The target is a HicA family toxin from an actinomycete type II toxin-antitoxin system: MPVPSQPAHLSKHQRSTLRQIFQHPAGHNIGWRAVLSLLAAVGSAEERHDGKVAVTIGAQTEYFEPPRHKDITTQAVVNLRRMLTQTGYRADAAKPPAGSAP

The starting binder is a nanobody of 125 residues: QVQLVETGGGLVQTGGSLRLSCKASGRTFFMHTLGWFRQAPGKERDFVAKIKPFLGSTTYADSVKGRFTISRDNASNMVYLLMNNLKPEDTAVYYCAASRNLNLAEVPASAYDYWGQGTQVTVSS

This is the structural model for those sequences.
């Protein structure tokens, strides 16, 4: 099992987006641009020629359709949450976990 | 597709200043990493500066650090390179470039997907 990468330092806005992704039930008003801003800190994103965006967080790459109406779908939220969880992110982390801290 | 057009090149004396401009077409400009490269005759394209989207972090080649400033304006789809204290070794064709990767860690030209046609900067002694 790969060691989770250390989370990057997040801005206030980026931490708010992370919290929204982890909300239960899944948030419905999470903007695509806010997700891209978060990815600038915690991963990467690459626009493909077909209009999809390849999102990489840690060792995982998934393909997302940019939304027509600014906000991502519930399915995209669930997918992002899974990717972030596998890399060691959590909704209530004020700071990234330091290695394997209990 | 993205088209990039550079302007602002010209002849300037050593110690002088120029501002290069690059107009980008396309709806996804806001998520691109933008860069400037330069190429002197007979040499490879060298990295000059890049600016990431969103938080706007910048990276400069050591040879231009402190003299050149990259900036971007998403409202007008523009990227700029302000060049101060120019030296003869800054003489080159300057290229604007864009990468589809918003968090581009690499600096080499091969990491950029779209290129302008270039603008000549000549610095006289």
């Amino acid at each position: 099992m790969p060691v989770p990468s250390q989370p990057a330092h997040l801005s206030k806005h980026q931490r708010s987006t992370l919290r929204q992704i982890f909300q239960h039930p899944a948030g419905h008003n999470i903007g695509w641009r806010a997700v891209l801003s978060l990815l600038a800190a915690v991963g990467s994103a690459e626009e493909r020629h077909d209009g999809k965006v390849a999102v990489t967080i840690g060792a995982q790459t998934e393909y997302f359709e940019p939304p027509r109406h600014k906000d991502i779908t519930t399915q995209a939220v669930v997918n992002l949450r899974r990717m972030l969880t596998q890399t060691g992110y959590r909704a209530d982390a004020a700071k990234p976990p330091a290695g394997s801290a209990p | 597709q993205v088209q990039l057009v550079e302007t602002g090149g010209g002849l300037v004396q050593t110690g002088g200043s120029l501002r290069l401009s690059c107009k980008a077409s396309g709806r996804t400009f806001f998520m691109h990493t933008l860069g400037w490269f330069r190429q002197a005759p007979g040499k490879e394209r060298d990295f000059v500066a890049k600016i990431k989207p969103f938080l706007g972090s910048t990276t400069y080649a050591d040879s231009v650090k402190g003299r050149f400033t990259i900036s971007r304006d998403n409202a007008s789809n523009m990227v700029y390179l302000l060049m101060n204290n120019l030296k003869p070794e800054d003489t080159a064709v300057y290229y604007c470039a864009a990468s589809r990767n918003l968090n581009l860690a690499e600096v080499p030209a091969s990491a950029y997907d779209y290129w302008g046609q270039g603008t000549q900067v000549t610095v006289s002694s």

The site spans a helical face of the target (R33, L36, S37, A40), an adjacent strand (S44 to E47) and nearby loops. Both chains are numbered sequentially, without an antibody numbering scheme. At the start, binder F30, M31, F54 and L102 lie against the helix, while binder T28, H32, R100, L102 and N103 meet the strand. All structures and effects on binding here are computed predictions, not measurements.

Predicted binding with F54->M worsens sharply. In CDR2, F54 rests on target L36 and S37, and with methionine the binder has no reliable pose. The helix may need a broad, rigid ring against it.

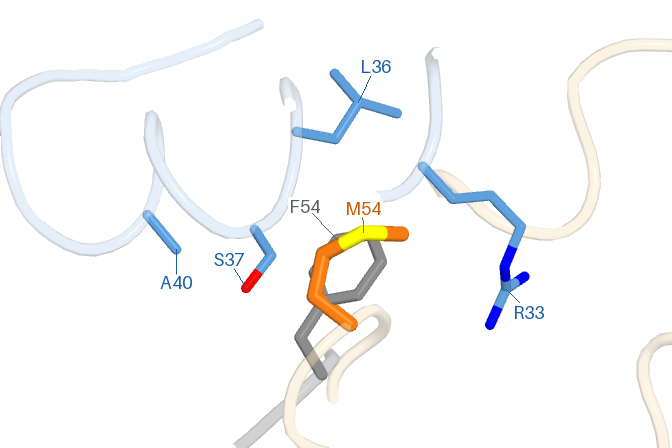
F54->M beside target R33, L36, S37 and A40, with the old side chain gray, the new one orange and the target blue. Here and below, any dashes link polar atoms that lie close in one sampled model; a bond that most other predictions lack is treated as absent in the text.

With R100->E, the binder is predicted to fall far short of the starting design. In CDR3, R100 forms a salt bridge with target E46 and hydrogen bonds to the backbone of target E47. The variant cannot be placed with confidence, plausibly because it trades a long, positive side chain for an acid beside these glutamates.

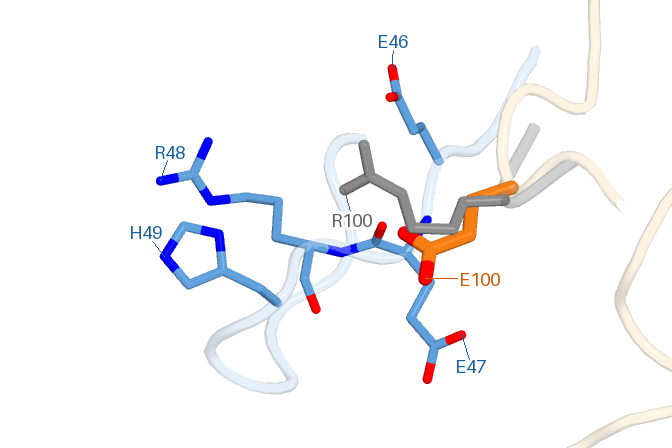
R100->E, laid onto the earlier pose, near target E46, E47, R48 and H49.

The R100->S/N101->L/N103->T variant is modelled as a much worse binder than the start. Besides the arginine, it replaces N101, which only grazes the strand, and N103, which hydrogen bonds to the backbone of target A40 and G43. No dependable complex emerges, and the substitutions cannot be judged separately.

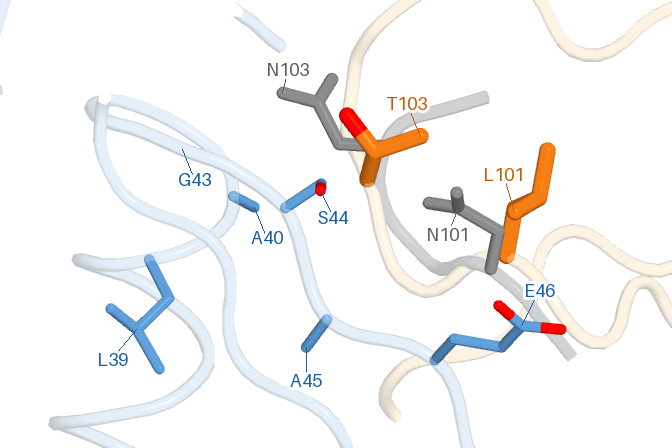
N103->T and N101->L near target A40 and G43 to E46.

T28->H/R100->E is expected to reduce affinity greatly. T28 in CDR1 hydrogen bonds to target E47, so both substitutions alter partners of that glutamate, and the resulting pose is uncertain. R100->E is already damaging alone, so this says little about histidine.

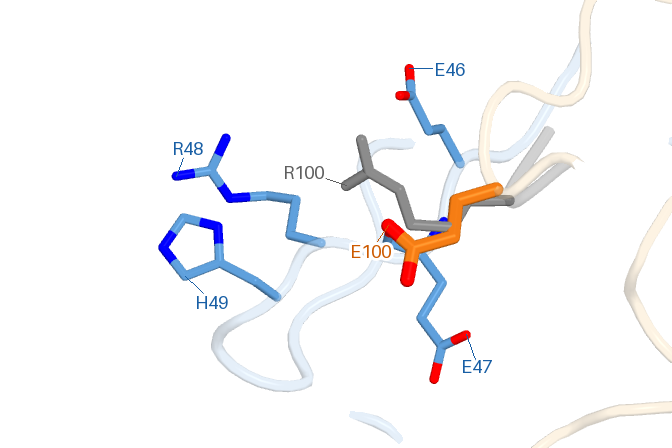
R100->E from this variant, overlaid on the earlier pose, with target E46 to H49.

Computed binding with L102->M improves, and the substitution is carried forward. Methionine keeps leucine's packing against target L36, A40 and A45 and its backbone hydrogen bond with A45, and also reaches target L39. Binder L55 now touches target A40, and binder N103 bonds to the backbone of target A45. A longer, unbranched chain seems to fit better between helix and strand.

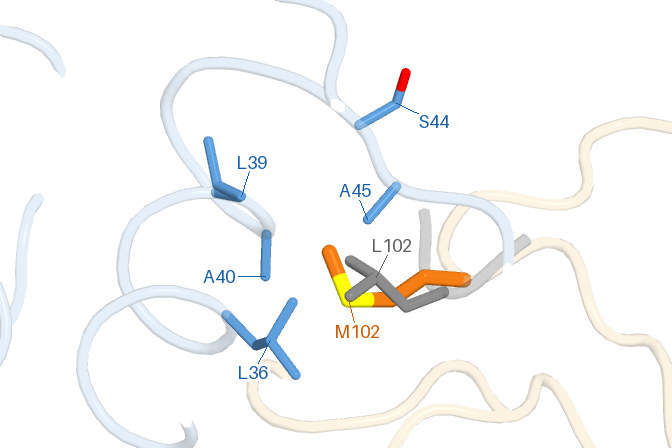
L102->M among target L36, L39, A40, S44 and A45.

With T28->M/F30->L, the binder is predicted to outperform the best design so far, and both substitutions stay. M28 gives up threonine's hydrogen bond but still lies on target E47 and extends to target P66. L30 keeps target R33 and leaves target L36. Meanwhile binder M31 gains target A45 and E46, and binder Y114 hydrogen bonds to target E47. Wider coverage of the strand and loop may explain the pair's gain.

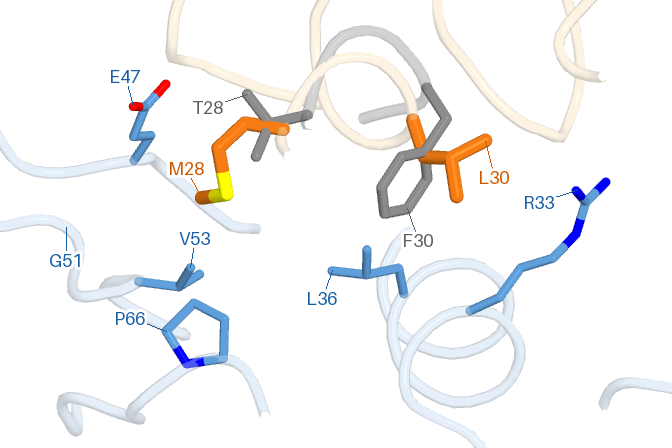
T28->M/F30->L with target R33, L36, E47 and P66.

The R27->E/N103->K/Y114->R variant is a far worse predicted binder than the best design so far. Position 27 loses its glancing contact with target P67 and R68, and position 114 its hydrogen bond to target E47. K103 bonds to the backbone of target A40 and G43 instead of G43 and A45, and binder R100 loses its side-chain bond to the target E47 backbone. A looser hold on that glutamate is one possible cause.

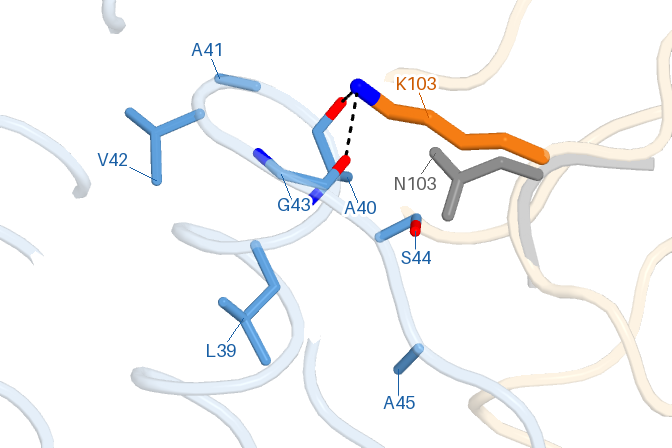
N103->K beside target L39 to A45.

In the modelled complex, M28->Y/L30->D is about neutral for affinity and is not kept. Y28 retains methionine's contacts and adds packing and a hydrogen bond to the backbone of target G51, while D30 forms a salt bridge with target R33. These extra contacts bring no clear gain, perhaps because polar groups pay a price for leaving water.

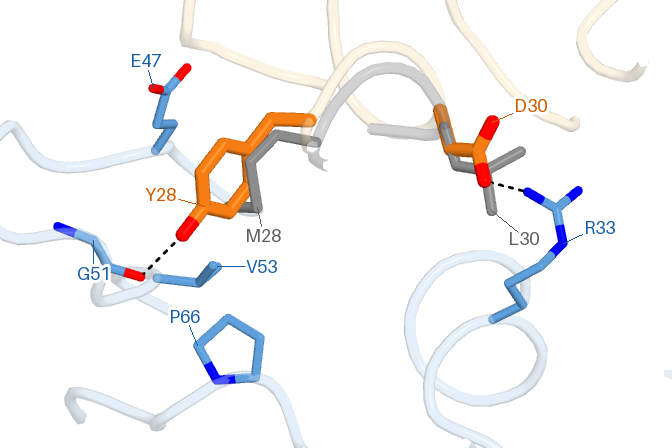
M28->Y/L30->D with target R33, E47, G51 and P66.

Predicted binding with R27->S/M28->P/R100->D drops steeply. Beforehand, M28 covers target E47 and P66, and R100 hydrogen bonds to target E47 and H49; afterwards there is no trustworthy pose. Another acid at position 100 is a likely contributor, though proline could also distort CDR1.

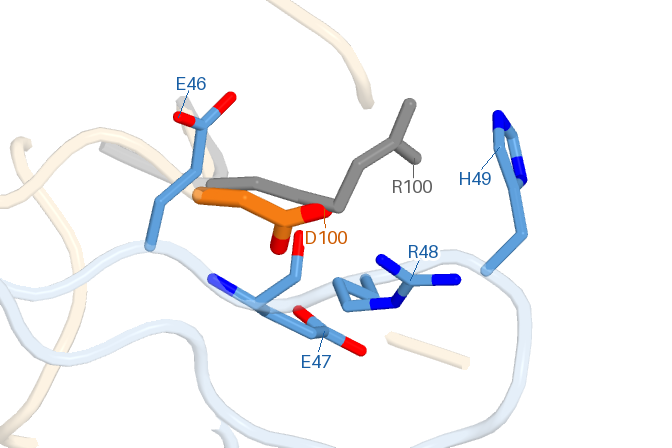
R100->D, laid onto the earlier pose, beside target E46 to H49.

With L30->V/L55->A/P108->G, the binder is computed to surpass the best design so far, and all three substitutions are carried forward. V30 touches target R33 as leucine does, A55 gives up contact with target A40, and position 108 has no stable contact before or after. The contacts do not explain the improvement.

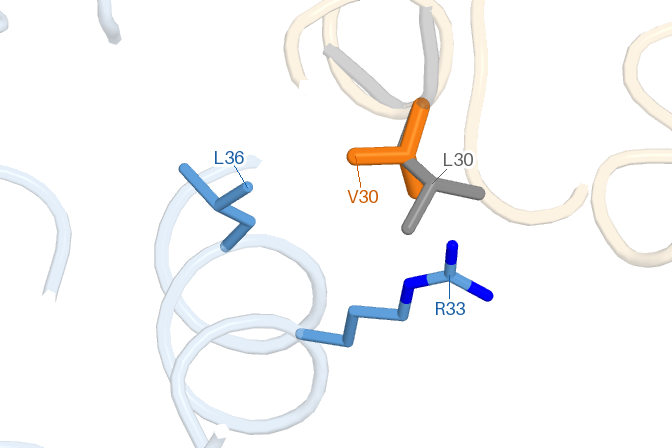
L30->V next to target R33 and L36.

The M31->F/N101->K variant is expected to bind much less well than the best design so far. F31 meets the same target residues as methionine (L36, A45, E46, E47 and V53), and K101 settles against target E46. However, binder R27 loses a hydrogen bond to the backbone of target P67, and binder N103 loses its hold on target S44 and A45. Added bulk in the middle may displace the edges of the interface.

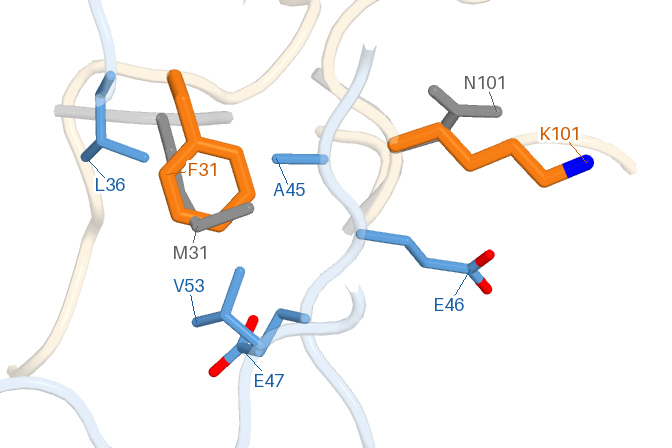
M31->F/N101->K with target L36, A45, E46, E47 and V53.

M102->I lowers predicted affinity. Isoleucine keeps the backbone bond with target A45 and touches target S44, but no longer reaches target L39. Binder F54 also loses target A40, and binder N103 its bond to target A45. The shorter, branched chain probably seats CDR3 less well.

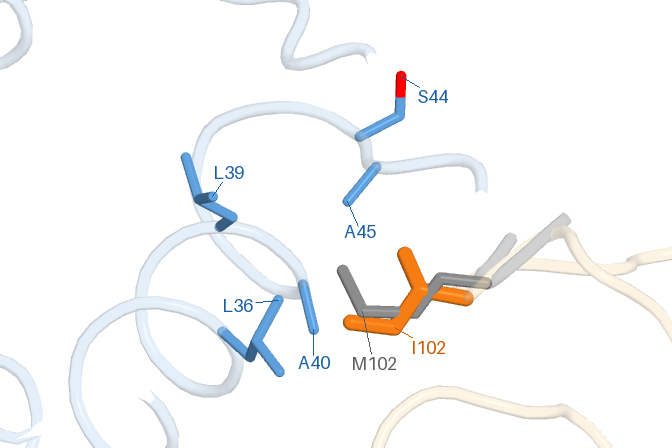
M102->I among target L36, L39, A40, S44 and A45.

Modelled binding with R100->S worsens greatly. Serine preserves the backbone hydrogen bond and packing with target E47, but contact with target H49 disappears, as does the bond from binder Y114 to target E47. Since even a neutral replacement is costly, arginine's reach and positive charge appear useful in themselves.

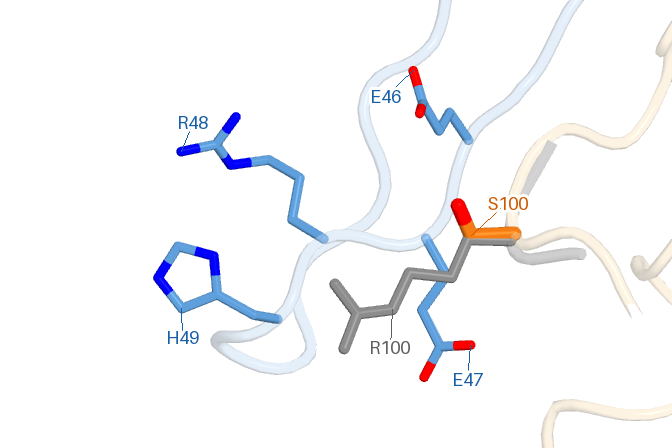
R100->S beside target E46, E47, R48 and H49.

With M28->V/H32->P/N101->V, the binder is predicted to trail the best design so far by a wide margin. V28 only brushes target E47 and misses target P66, P32 loses histidine's hydrogen bond to target E47, and V101 leans on target E46. CDR1 seems to rearrange: binder F29 gains backbone bonds to target W32 and E47, while binder R27, V30 and M31 lose target P67, R33 and L36, respectively.

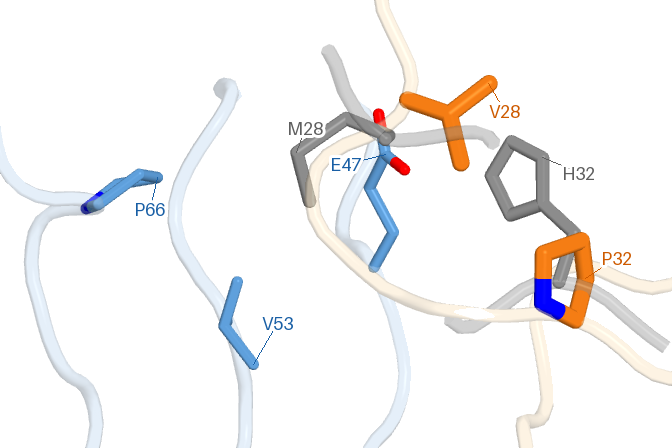
M28->V and H32->P near target E47, V53 and P66.

The V30->S/Y114->D variant is a weaker predicted binder than the best design so far. S30 scarcely reaches target R33, and D114 lacks tyrosine's hydrogen bond to target E47. Binder R27 also lets go of target P67. A new salt bridge from binder R100 to target E47 apparently does not make up for these losses.

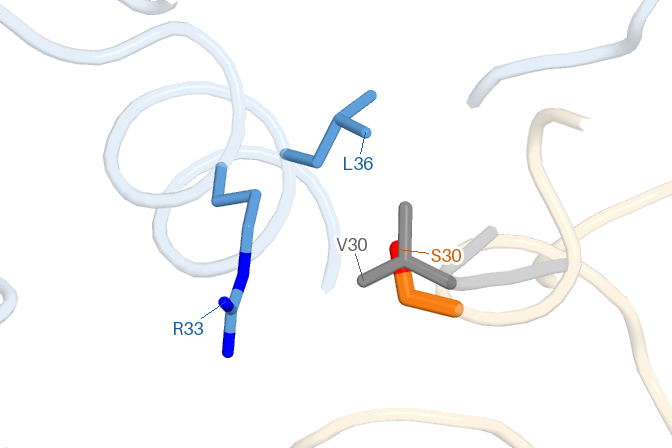
V30->S next to target R33 and L36.

M102->L causes a large fall in computed affinity. Here the original leucine reaches target L39 but loses target L36, and the hydrogen bonds from binder N103 to target A45 and binder Y114 to target E47 vanish. Of the residues tried at 102, only methionine touches both target leucines at once, which may be its advantage.

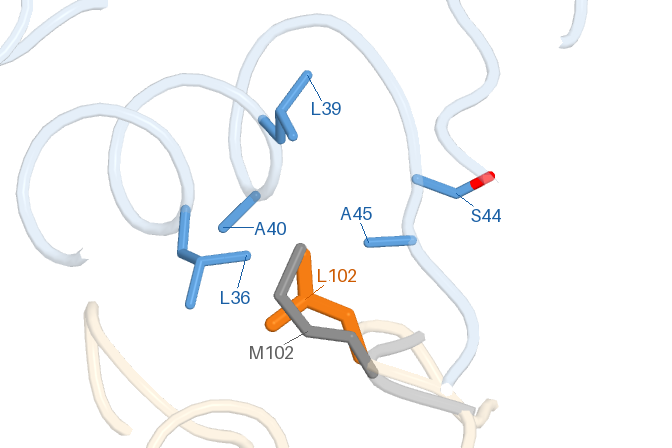
M102->L among target L36, L39, A40, S44 and A45.

Expected binding with M31->W/F54->D/N103->G deteriorates severely, leaving no credible pose. The variant enlarges a closely surrounded methionine, puts a charge where F54 covers target L36, S37 and A40, and removes the side chain that bonds to target A45. Any of these could contribute.

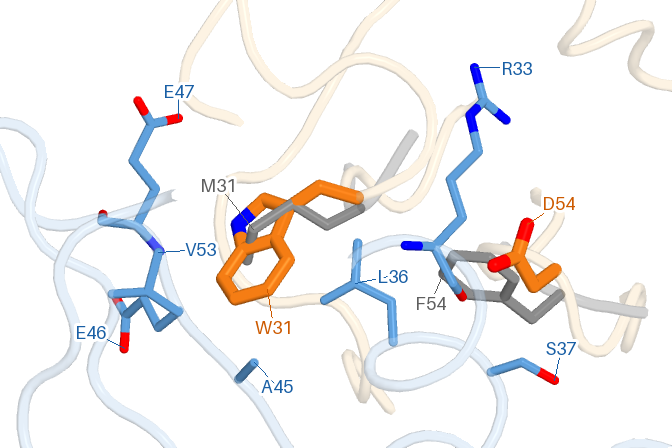
M31->W and F54->D with target L36, S37, A45 to E47 and V53.

With R27->W/F54->Y, the binder is predicted to perform far below the best design so far. W27 exchanges the hydrogen bond to target P67 for packing against target W32 and P66. Y54 keeps phenylalanine's contacts, while binder N103 loses its bond to target A45. The added hydroxyl may suit the helix poorly, but its effect cannot be separated from the tryptophan's.

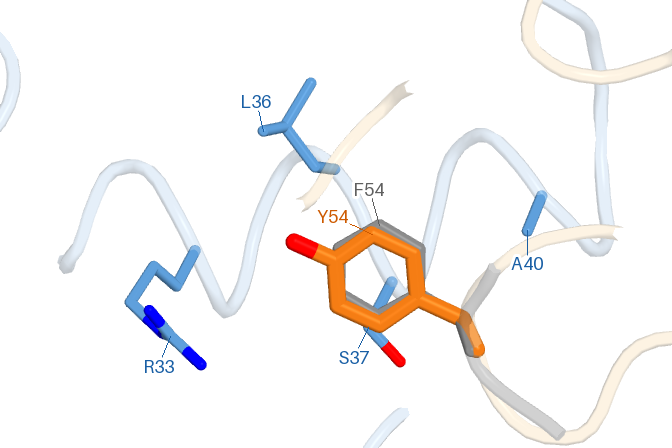
F54->Y beside target R33, L36, S37 and A40.

The best design overall carries T28->M/F30->V/L55->A/L102->M/P108->G and is predicted to bind far better than the start, with a confidently modelled interface: QVQLVETGGGLVQTGGSLRLSCKASGRMFVMHTLGWFRQAPGKERDFVAKIKPFAGSTTYADSVKGRFTISRDNASNMVYLLMNNLKPEDTAVYYCAASRNMNLAEVGASAYDYWGQGTQVTVSS

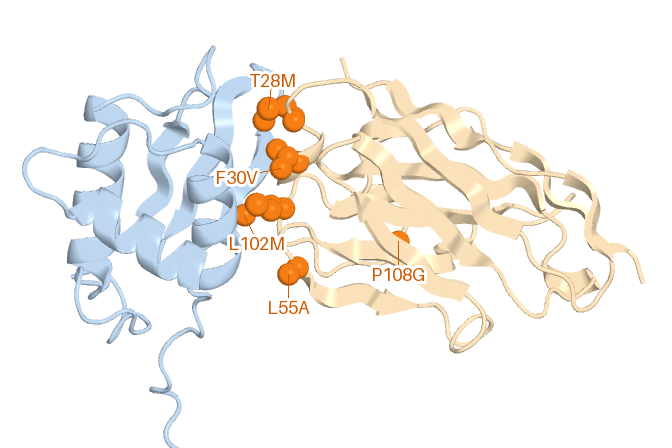
The final complex, with the target pale blue, the binder pale orange and the side chains that differ from the start as orange spheres.

The predictions favor a binder that covers the target helix with nonpolar side chains and hydrogen bonds along the neighbouring strand. Single substitutions give the firmest evidence: methionine at binder position 102 to span target L36 and L39, phenylalanine at 54 against the helix, and arginine at 100 beside target E47 and H49. Combined variants suggest, less directly, keeping binder M31 between helix and strand, binder H32 and Y114 as partners for target E47, and binder R27 and N103 for bonds to the target backbone.

Binder positions 28 and 30 look more tolerant, provided that 28 reaches target P66 and 30 stays against target R33. The predictions disfavor acidic or small residues at 100, branched ones at 102 and loss of the ring at 54. More tentatively, they also count against aromatic bulk at 31, proline in CDR1 and charged residues at 114.